# Shaping a minibinder for adenylate kinase

The target is adenylate kinase from Agathobacter rectalis.

Target sequence: MKIIMLGAPGAGKGTQAKQIAAKYSIPHISTGDIFRANIKNGTELGKKAKTYMDQGALVPDELTCDLVMDRIQQDDCKNGFVLDGFPRTIPQAKALDDALTKIGEKMDYAIDVDVPDENIVNRMGGRRACLNCGATYHIVFNPTKVEGKCDACGADTVLRDDDKPETVQKRLAVYHEQTQPLIEYYDKQGILKSVDGTKPMDEVFSAIVGILGE

Starting binder sequence: SRLRRKRRRLARLLASLLKKVKEKGWAEVVEQYKPEIEEIFALLQEMDPLDDELDELKRQLRQLYRHPSRSPAQQKRVIAVIEQLMIIVAIM

The two are predicted to dock like this:
């Protein structure tokens, strides 16, 4: 079972990816984890990628795809995996598909956690964070016991600049420009499955399980 | 593309920031290089459509920026956060 996770910032994509990985006993894989492991182990791919990083350069898409392909061919991926944060672009998606085809494999699902922009703006606008201890709250869905005060440490909670509506709208614009085309790419392949991400997290997960099966 | 050029600039700024932090220490870098650090935050706001790890690392760096110290523990933490940001930006 080979799964790609898609969704806008604040859609709950990462939470769902972890739950899927746990339920189906398959790895949750990020490119960051792949790079860190290859650096730690001193692999040739890790050395190549680190050279780009240390010079303040981007890793070429072909090399990123080689890192991903090396990771997903490991024994713990024999029953599948969940990719989170890769691919991010059409060239990366095509490179992944081409590489999988060479080994007789394909992606099974692209799961889109679909939340309208307005709902994401509202969700993030209700978030509060304690800058002292890092605890997070939501004024509607997970409020503090005392308004504006952290339950854990008693310090003031704030709306972070990242969560302000103007900032969230700019992040969503980047998402729509760069990443929304992946929705179309996987839809044309017939593997896109959208779930209503506006529902409670357990209901979203149940909908995903209904798509993936047992 | 315009976003790829911004990503390249972000990668260069992060690598440069890491070198300065290793050479001078975080508290000194925060005092001397505020415009560069603010540009890094501005570019990070534009680069984060799909990566919760990038978003979390950005938040950690902002907390360290608001509360700089000369402690060796904070120095190690800053270096680790910047290195993780460099990884994500470079591979993304």
């Amino acid at each position: 079972m080979k799964i790609i996770m898609l969704g806008a910032p604040g859609a709950g994509k990462g939470t769902q990816a972890k739950q899927i990985a746990a339920k189906y006993s398959i790895p949750h894989i990020s490119t960051g984890d792949i790079f860190r492991a290859n650096i730690k182990n001193g692999t040739e791919l890790g050395k190549k990628a680190k050279t780009y990083m240390d010079q303040g350069a981007l890793v070429p898409d072909e090399l990123t795809c080689d890192l991903v392909m090396d990771r997903i061919q490991q024994d713990d991926c024999k029953n599948g995996f969940v990719l989170d944060g890769f691919p991010r672009t059409i060239p990366q998606a095509k490179a992944l598909d081409d590489a999988l085809t060479k080994i007789g494999e394909k992606m099974d699902y692209a799961i889109d956690v679909d939340v309208p922009d307005e709902n994401i703006v509202n969700r993030m606008g209700g978030r509060r964070a304690c800058l002292n201890c890092g605890a997070t709250y939501h004024i509607v869905f997970n409020p503090t016991k005392v308004e504006g005060k952290c339950d854990a440490c008693g310090a003031d909670t704030v709306l972070r600049d990242d969560d302000k509506p103007e900032t969230v709208q700019k992040r969503l614009a980047v998402y729509h420009e760069q990443t929304q085309p992946l929705i179309e790419y996987y839809d044309k392949q017939g593997i896109l499955k959208s779930v209503d991400g506006t529902k409670p997290m357990d209901e979203v997960f149940s909908a995903i399980v209904g798509i993936l099966g047992e | 593309s315009r976003l790829r050029r911004k990503r390249r600039r972000l990668a260069r700024l992060l690598a440069s920031l890491l070198k300065k932090v290793k050479e001078k220490g975080w508290a000194e870098v925060v005092e001397q290089y505020k415009p560069e650090i603010e540009e890094i935050f501005a570019l990070l706001q534009e680069m984060d459509p799909l990566d919760d790890e990038l978003d979390e690392l950005k938040r950690q760096l902002r907390q360290l920026y608001r509360h700089p110290s000369r402690s060796p523990a904070q120095q190690k933490r800053v270096i680790a956060v910047i290195e993780q940001l460099m990884i994500i930006v470079a591979i993304m």

Every structure and binding outcome here is a computed prediction, and nothing has been measured.

## The central loop and helix 4

Judge the D48N/E83L candidate: does binding to the target drop?

Result: No, predicted binding climbs. In the binder's central loop, between helices 2 and 3, D48 has no lasting partner, whereas N48 rests against target Q178 and hydrogen bonds to it. On helix 4, E83 only grazes target M53, and L83 makes no stable contact. The new amide is the likelier contributor, though neither mutation is tested alone. Both are kept, and this candidate becomes the working design.

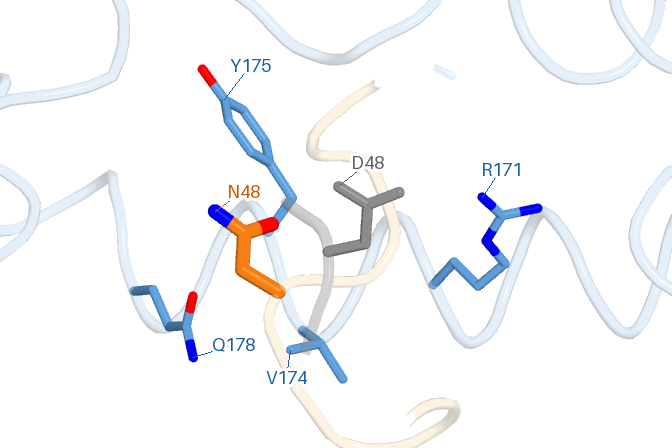
D48N, with the old side chain in gray, the new one in orange and target R171, V174, Y175 and Q178 in blue. The close-ups each come from a single predicted structure, whose polar contacts are dashed; a bond that most other predictions lack is treated as absent in the text.

Will the target be bound less tightly after D51R/I91H?

Result: Yes, far less tightly in the prediction. Binder D51 forms a salt bridge with target R88, and arginine replaces that attraction with like charges side by side. On helix 4, H91 gains a hydrogen bond to target T31 and still touches F35, but loses isoleucine's contact with target T64. Charge repulsion and a polar ring in a largely nonpolar patch may both cost something.

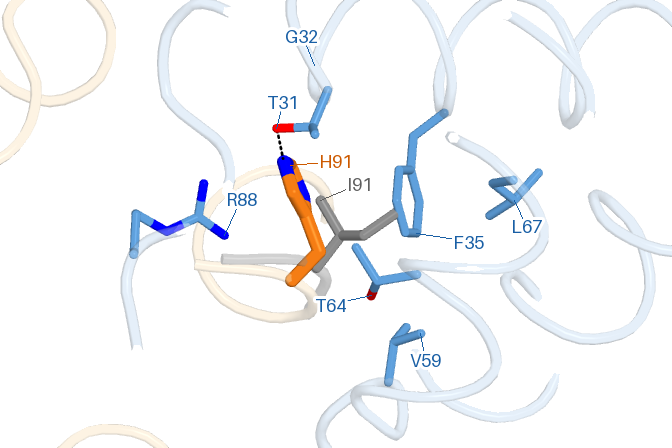
I91H among target T31, F35, V59, T64 and R88.

Does R8M/A90I compromise binding relative to the working design?

Result: Yes, it severely compromises modelled binding. On helix 1, M8 lies against target L58 just as arginine does. On helix 4, I90 keeps alanine's contacts and adds packing with target A57 and V59. Yet hydrogen bonds disappear between binder R12 and target G56, and between binder Q84 and target R36. Extra bulk may be unseating the helices.

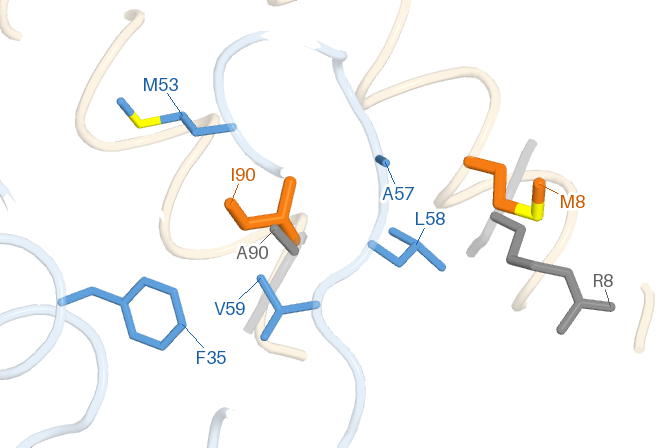
A90I and R8M beside target M53, A57, L58 and V59.

What would you expect from M47F/L50Y in the central loop?

Result: Expect weaker binding. Binder position 47 only skims the target either way. Y50 touches more than leucine does, adding target G85, R88 and L182 and hydrogen bonds to K13 and T179, while binder I91 loses target T64. These contacts do not readily explain the decline.

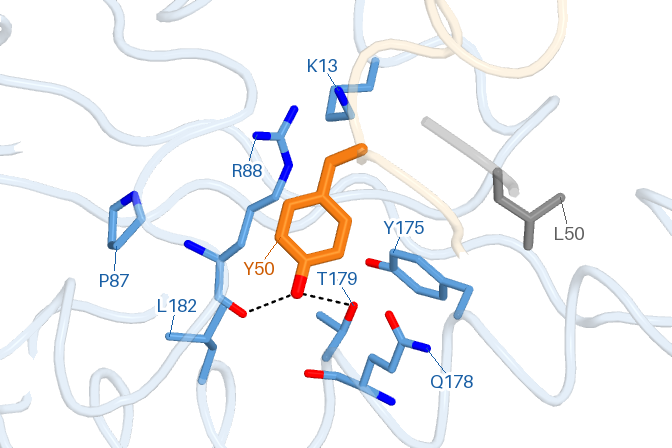
L50Y near target K13, R88, Y175 and T179, with the old binder overlaid on the new pose.

## Helix 1 and its neighbours

Is R7E/R59L/M92F an upgrade over the working design?

Result: No, it is a predicted downgrade. Binder E7 still meets target L58, and L59 on helix 3 stays against target R160 while removing a like-charge pairing. At the binder's C-terminus, F92 keeps target R88 but loses the backbone hydrogen bond to target Q92. That bond may matter, but the contacts offer no clear cause.

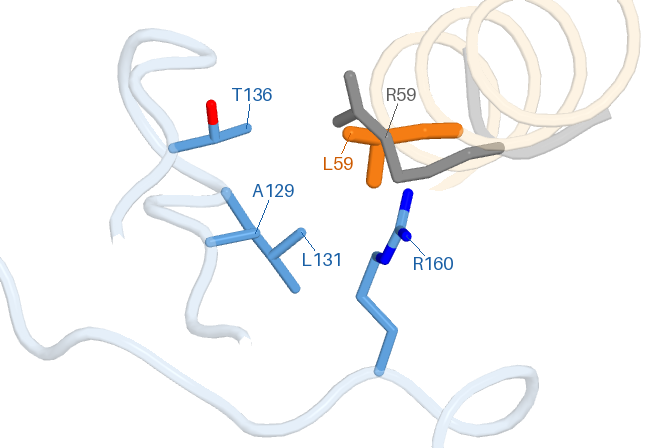
R59L beside target A129, L131, T136 and R160.

Does R8L/E53Q leave binding unchanged?

Result: No, computed binding falls steeply. Binder L8 retains the contact with target L58, although binder R12 again loses its backbone bond to target G56. On helix 3, E53Q trades a salt bridge with target R36 for a hydrogen bond to target S30. Glutamine is nearly the same size as glutamate, so the missing charge is a reasonable suspect.

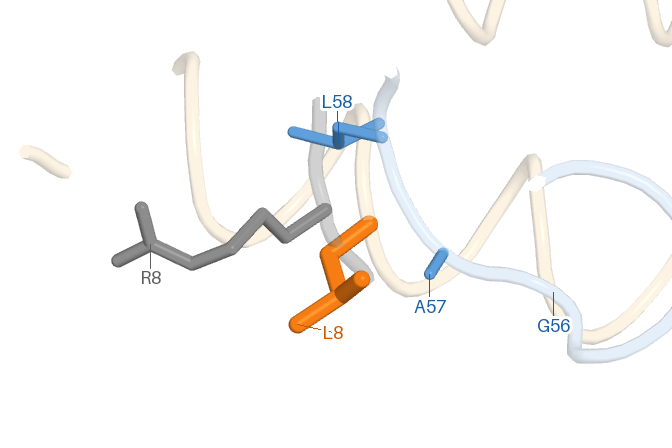
R8L next to target G56, A57 and L58.

Judge the A11T/A90E candidate: does binding drop?

Result: Yes, it is predicted to drop sharply. Binder T11 adds target A57 to its contact with G56, and binder E90 reaches target F35 and L58 and hydrogen bonds to the V59 backbone. Meanwhile, binder I87 comes away from target M53. Burying a carboxylate is generally costly, but nonpolar I90 also appears in a much poorer candidate, so limited room at position 90 would fit both cases.

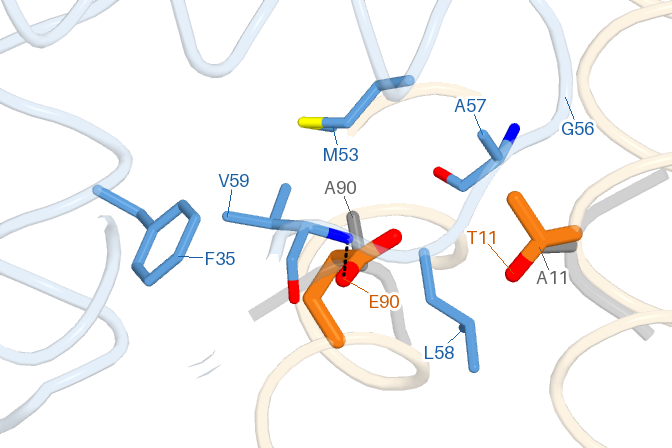
A90E and A11T with target F35, M53, G56, A57, L58 and V59.

Will the target be bound less tightly after R8Q/A15V/Q45F?

Result: No, more tightly, as modelled. Binder Q8 keeps target L58 and hydrogen bonds to the backbone of target G56, as binder R12 gives up its own bond there. V15 settles onto that glycine, which alanine scarcely reaches.

On helix 2, F45 turns glutamine's glancing contacts into packing against target T167, K170 and R171, with a backbone hydrogen bond to R171. The long carbon stems of lysine and arginine can make a good surface for a ring. Any of these mutations could be helping, and all three join the working design.

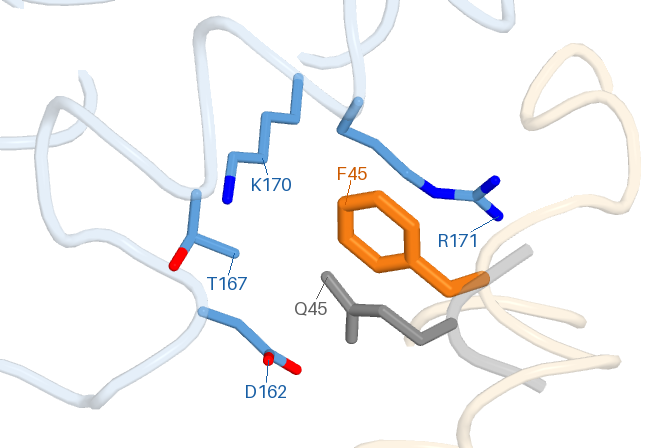
Q45F beside target D162, T167, K170 and R171.

## Helices 2 and 3 and the loop between them

Does M47D/E53W compromise binding relative to the new working design?

Result: Yes, heavily, by prediction. Binder D47 loses the backbone bond that methionine makes to target R171. W53 leans on target G32 but cannot form the salt bridge to target R36. The binder shifts, and helix 1 sheds contacts. As with E53Q, a large decline accompanies the loss of this acid, suggesting that its charge matters.

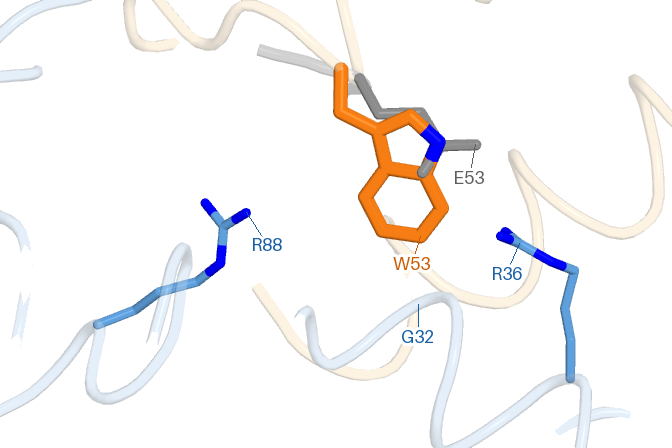
E53W near target G32, R36 and R88.

What would you expect if the binder carried L44A/F45Y/I91L?

Result: Expect binding to weaken. Binder position 44 has little contact to lose. Y45 hydrogen bonds to target D162 but leaves the T167, K170 and R171 surface, perhaps drawn away by its hydroxyl. On helix 4, L91 keeps target T31 and F35 and exchanges T64 for V59. Even conservative mutations can rearrange packing.

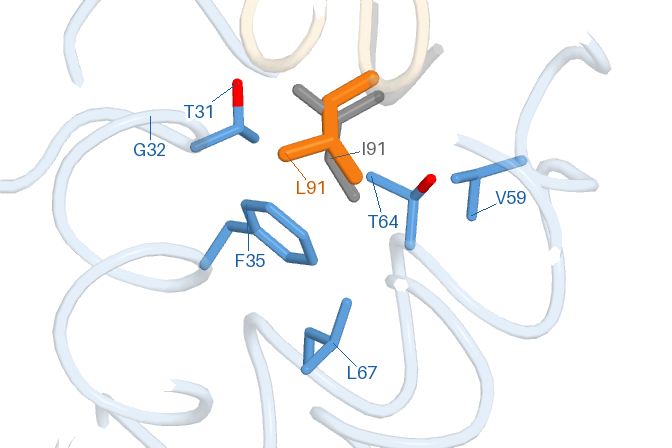
I91L among target T31, F35, V59, T64 and L67.

Is P49K/V89D an upgrade for binding?

Result: No, it is a large computed downgrade. Binder P49 nestles against target P9, R171 and Y175, whereas K49 only brushes the target, and binder F45 and E46 lose backbone bonds. Position 89 on helix 4 hardly meets target L58 before or after. Aspartate there might destabilize the binder itself, which the interface contacts cannot show.

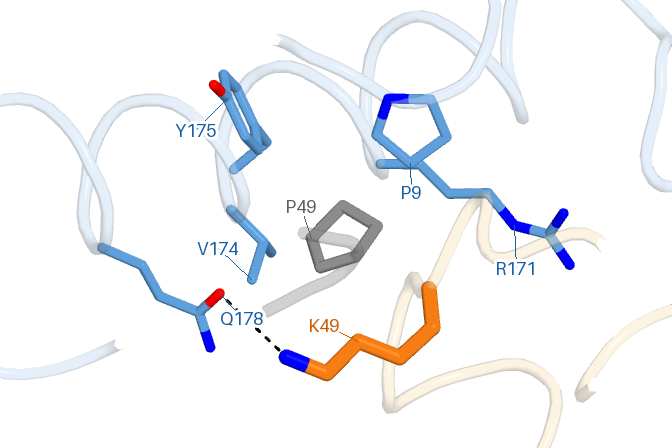
P49K near target P9, R171, Y175 and Q178.

Does F45T/E46W/P49D leave binding unchanged?

Result: Yes, predicted binding is about the same. Binder T45 keeps target T167 and K170 but releases R171, and W46 swaps a backbone bond to target Q178 for packing on K170. Binder D49 replaces proline's packing with a salt bridge to target R171. Gains and losses plausibly cancel, and the working design stays as it is.

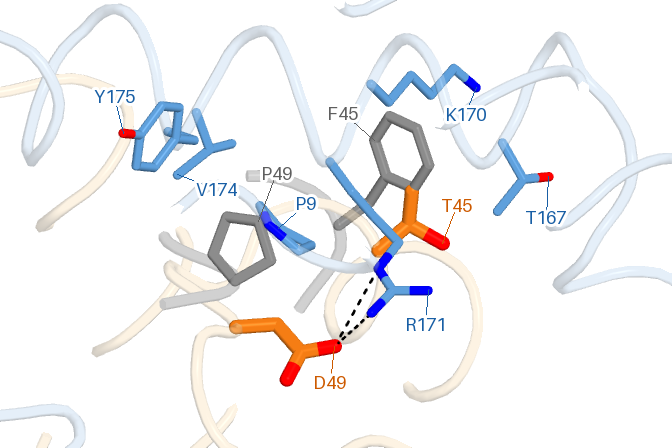
F45T and P49D with target P9, T167, K170, R171 and Y175.

Judge the N48G/P49A candidate: does binding drop?

Result: No, it holds roughly steady in the model. Binder G48 gives up hydrogen bonds to target Q178 and T179, while A49 sits against target R171 and V174. Binder L50 picks up target Q178 and a backbone bond to R88, which may compensate. Neither N48 nor P49 appears indispensable, though both remain in the working design.

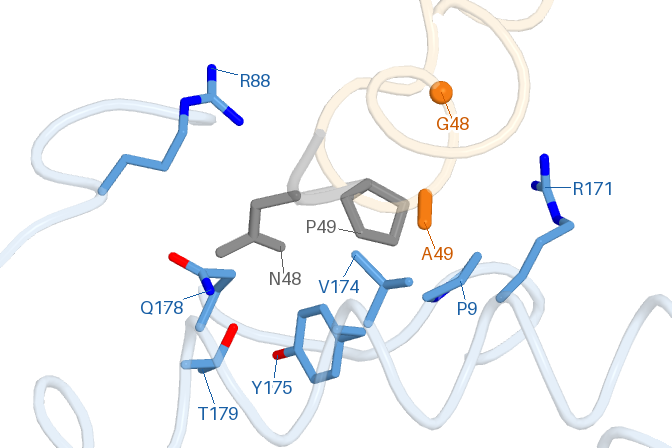
P49A and N48G beside target P9, R171, V174, Q178 and T179.

Will the target be held less tightly after L44Y/N48F/K58E?

Result: Yes, a looser hold is predicted. Binder Y44 stays on the fringe. F48 exchanges asparagine's hydrogen bonds for packing on target K170, R171 and V174, while binder F45 loses K170 and R171, as though the rings compete. On helix 3, K58E turns a salt bridge with target D162 into a pairing of negative charges, another plausible cost.

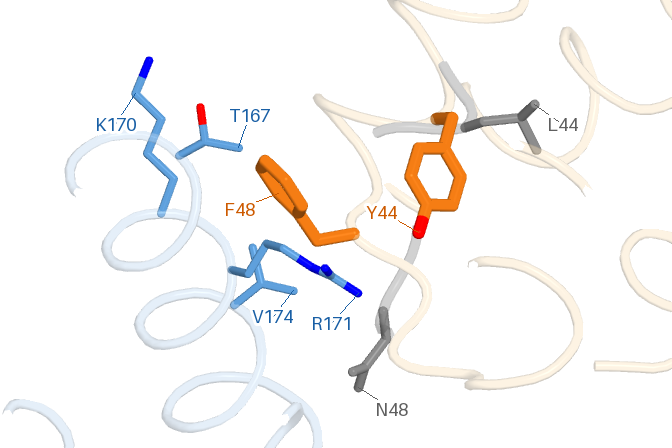
N48F and L44Y near target T167, K170, R171 and V174, with the old binder overlaid on the new pose.

Does P49L/L50F/Q63W compromise binding?

Result: Yes, computed binding suffers. Binder L49 keeps target R171 but leaves P9 and Y175. L50 fits among target L6, K13, G85 and R88, whereas F50 rests on target Y175 instead and loses the backbone bond to K13. On helix 3, W63 drops glutamine's hydrogen bond to the backbone of target L131. The larger side chains seem to fit less well.

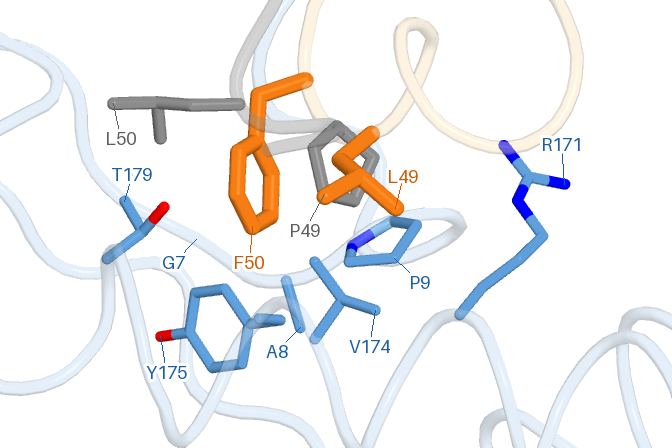
L50F and P49L with target P9, R171, V174 and Y175.

What would you expect from P49A/R59F/M86R?

Result: Expect much weaker binding. Some changes look attractive: binder F59 covers target A129 and R160 without arginine's repulsion, and R86 on helix 4 keeps target M53 while bridging to D54. However, A49 makes almost no contact, and binder positions 45 to 47 lose backbone bonds. Since P49A is tolerated alongside N48G, the size of this fall remains unexplained.

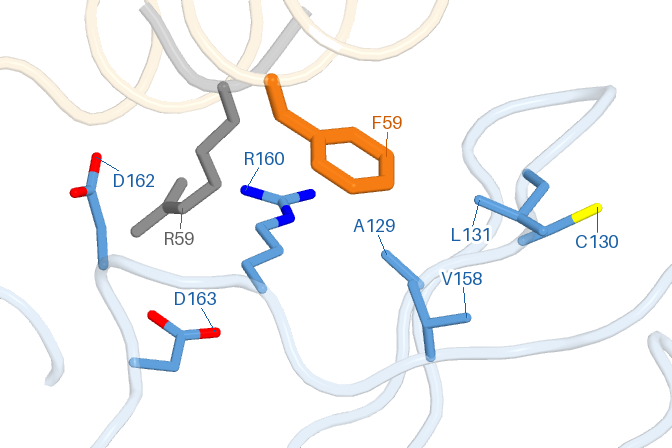
R59F beside target A129, L131, R160 and D162.

Is E46D/L50N an upgrade over the working design?

Result: No, it is modelled as a downgrade. Binder D46 loses the backbone bond to target Q178. N50 holds on to target K13 but no longer packs with L6, G85 or R88. Tyrosine, phenylalanine and asparagine at binder position 50 all appear in poorer candidates, suggesting that leucine's shape and nonpolar character suit this site.

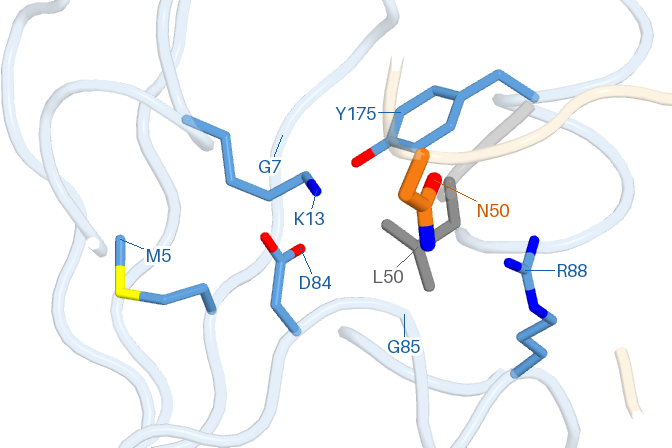
L50N among target G7, K13, G85, R88 and Y175.

## The whole interface

The best design combines D48N/E83L with R8Q/A15V/Q45F. It is predicted to bind far better than the starting binder, and its interface is modelled with confidence.

Final binder sequence: SRLRRKRQRLARLLVSLLKKVKEKGWAEVVEQYKPEIEEIFALLFEMNPLDDELDELKRQLRQLYRHPSRSPAQQKRVIAVILQLMIIVAIM

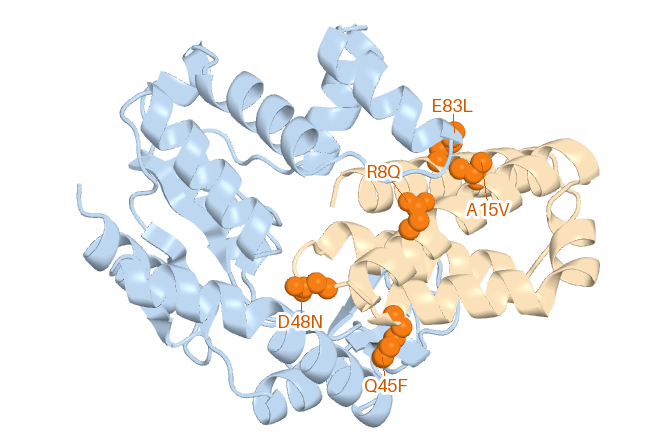
The final complex, with the target in pale blue, the binder in pale orange and side chains that differ from the start as orange spheres.

What does this target want from a binder? Every candidate combines mutations, so preferences at single positions are inferences.

On binder helix 1, the predictions favor glutamine at 8 to hydrogen bond with target G56, and a compact nonpolar valine at 15 to pack there. On helix 4, they favor a small alanine at 90 and isoleucine at 91, which join binder M86 and I87 on the target surface around T31, F35 and M53.

On helix 2 and the central loop, they favor phenylalanine at 45 across target T167, K170 and R171, an amide at 48 near target Q178, and leucine at 50 beside target K13. Binder positions 45 to 49 allow some alternatives when neighbours change together.

They also favor complementary charges: binder D51 with target R88, binder E53 with target R36, and binder K58 with target D162. They argue against removing or reversing those charges, enlarging position 90, or putting rings or polar side chains at 50 and 91. A mutation that adds contacts locally can still accompany weaker predicted binding, so check what the rest of the interface gives up.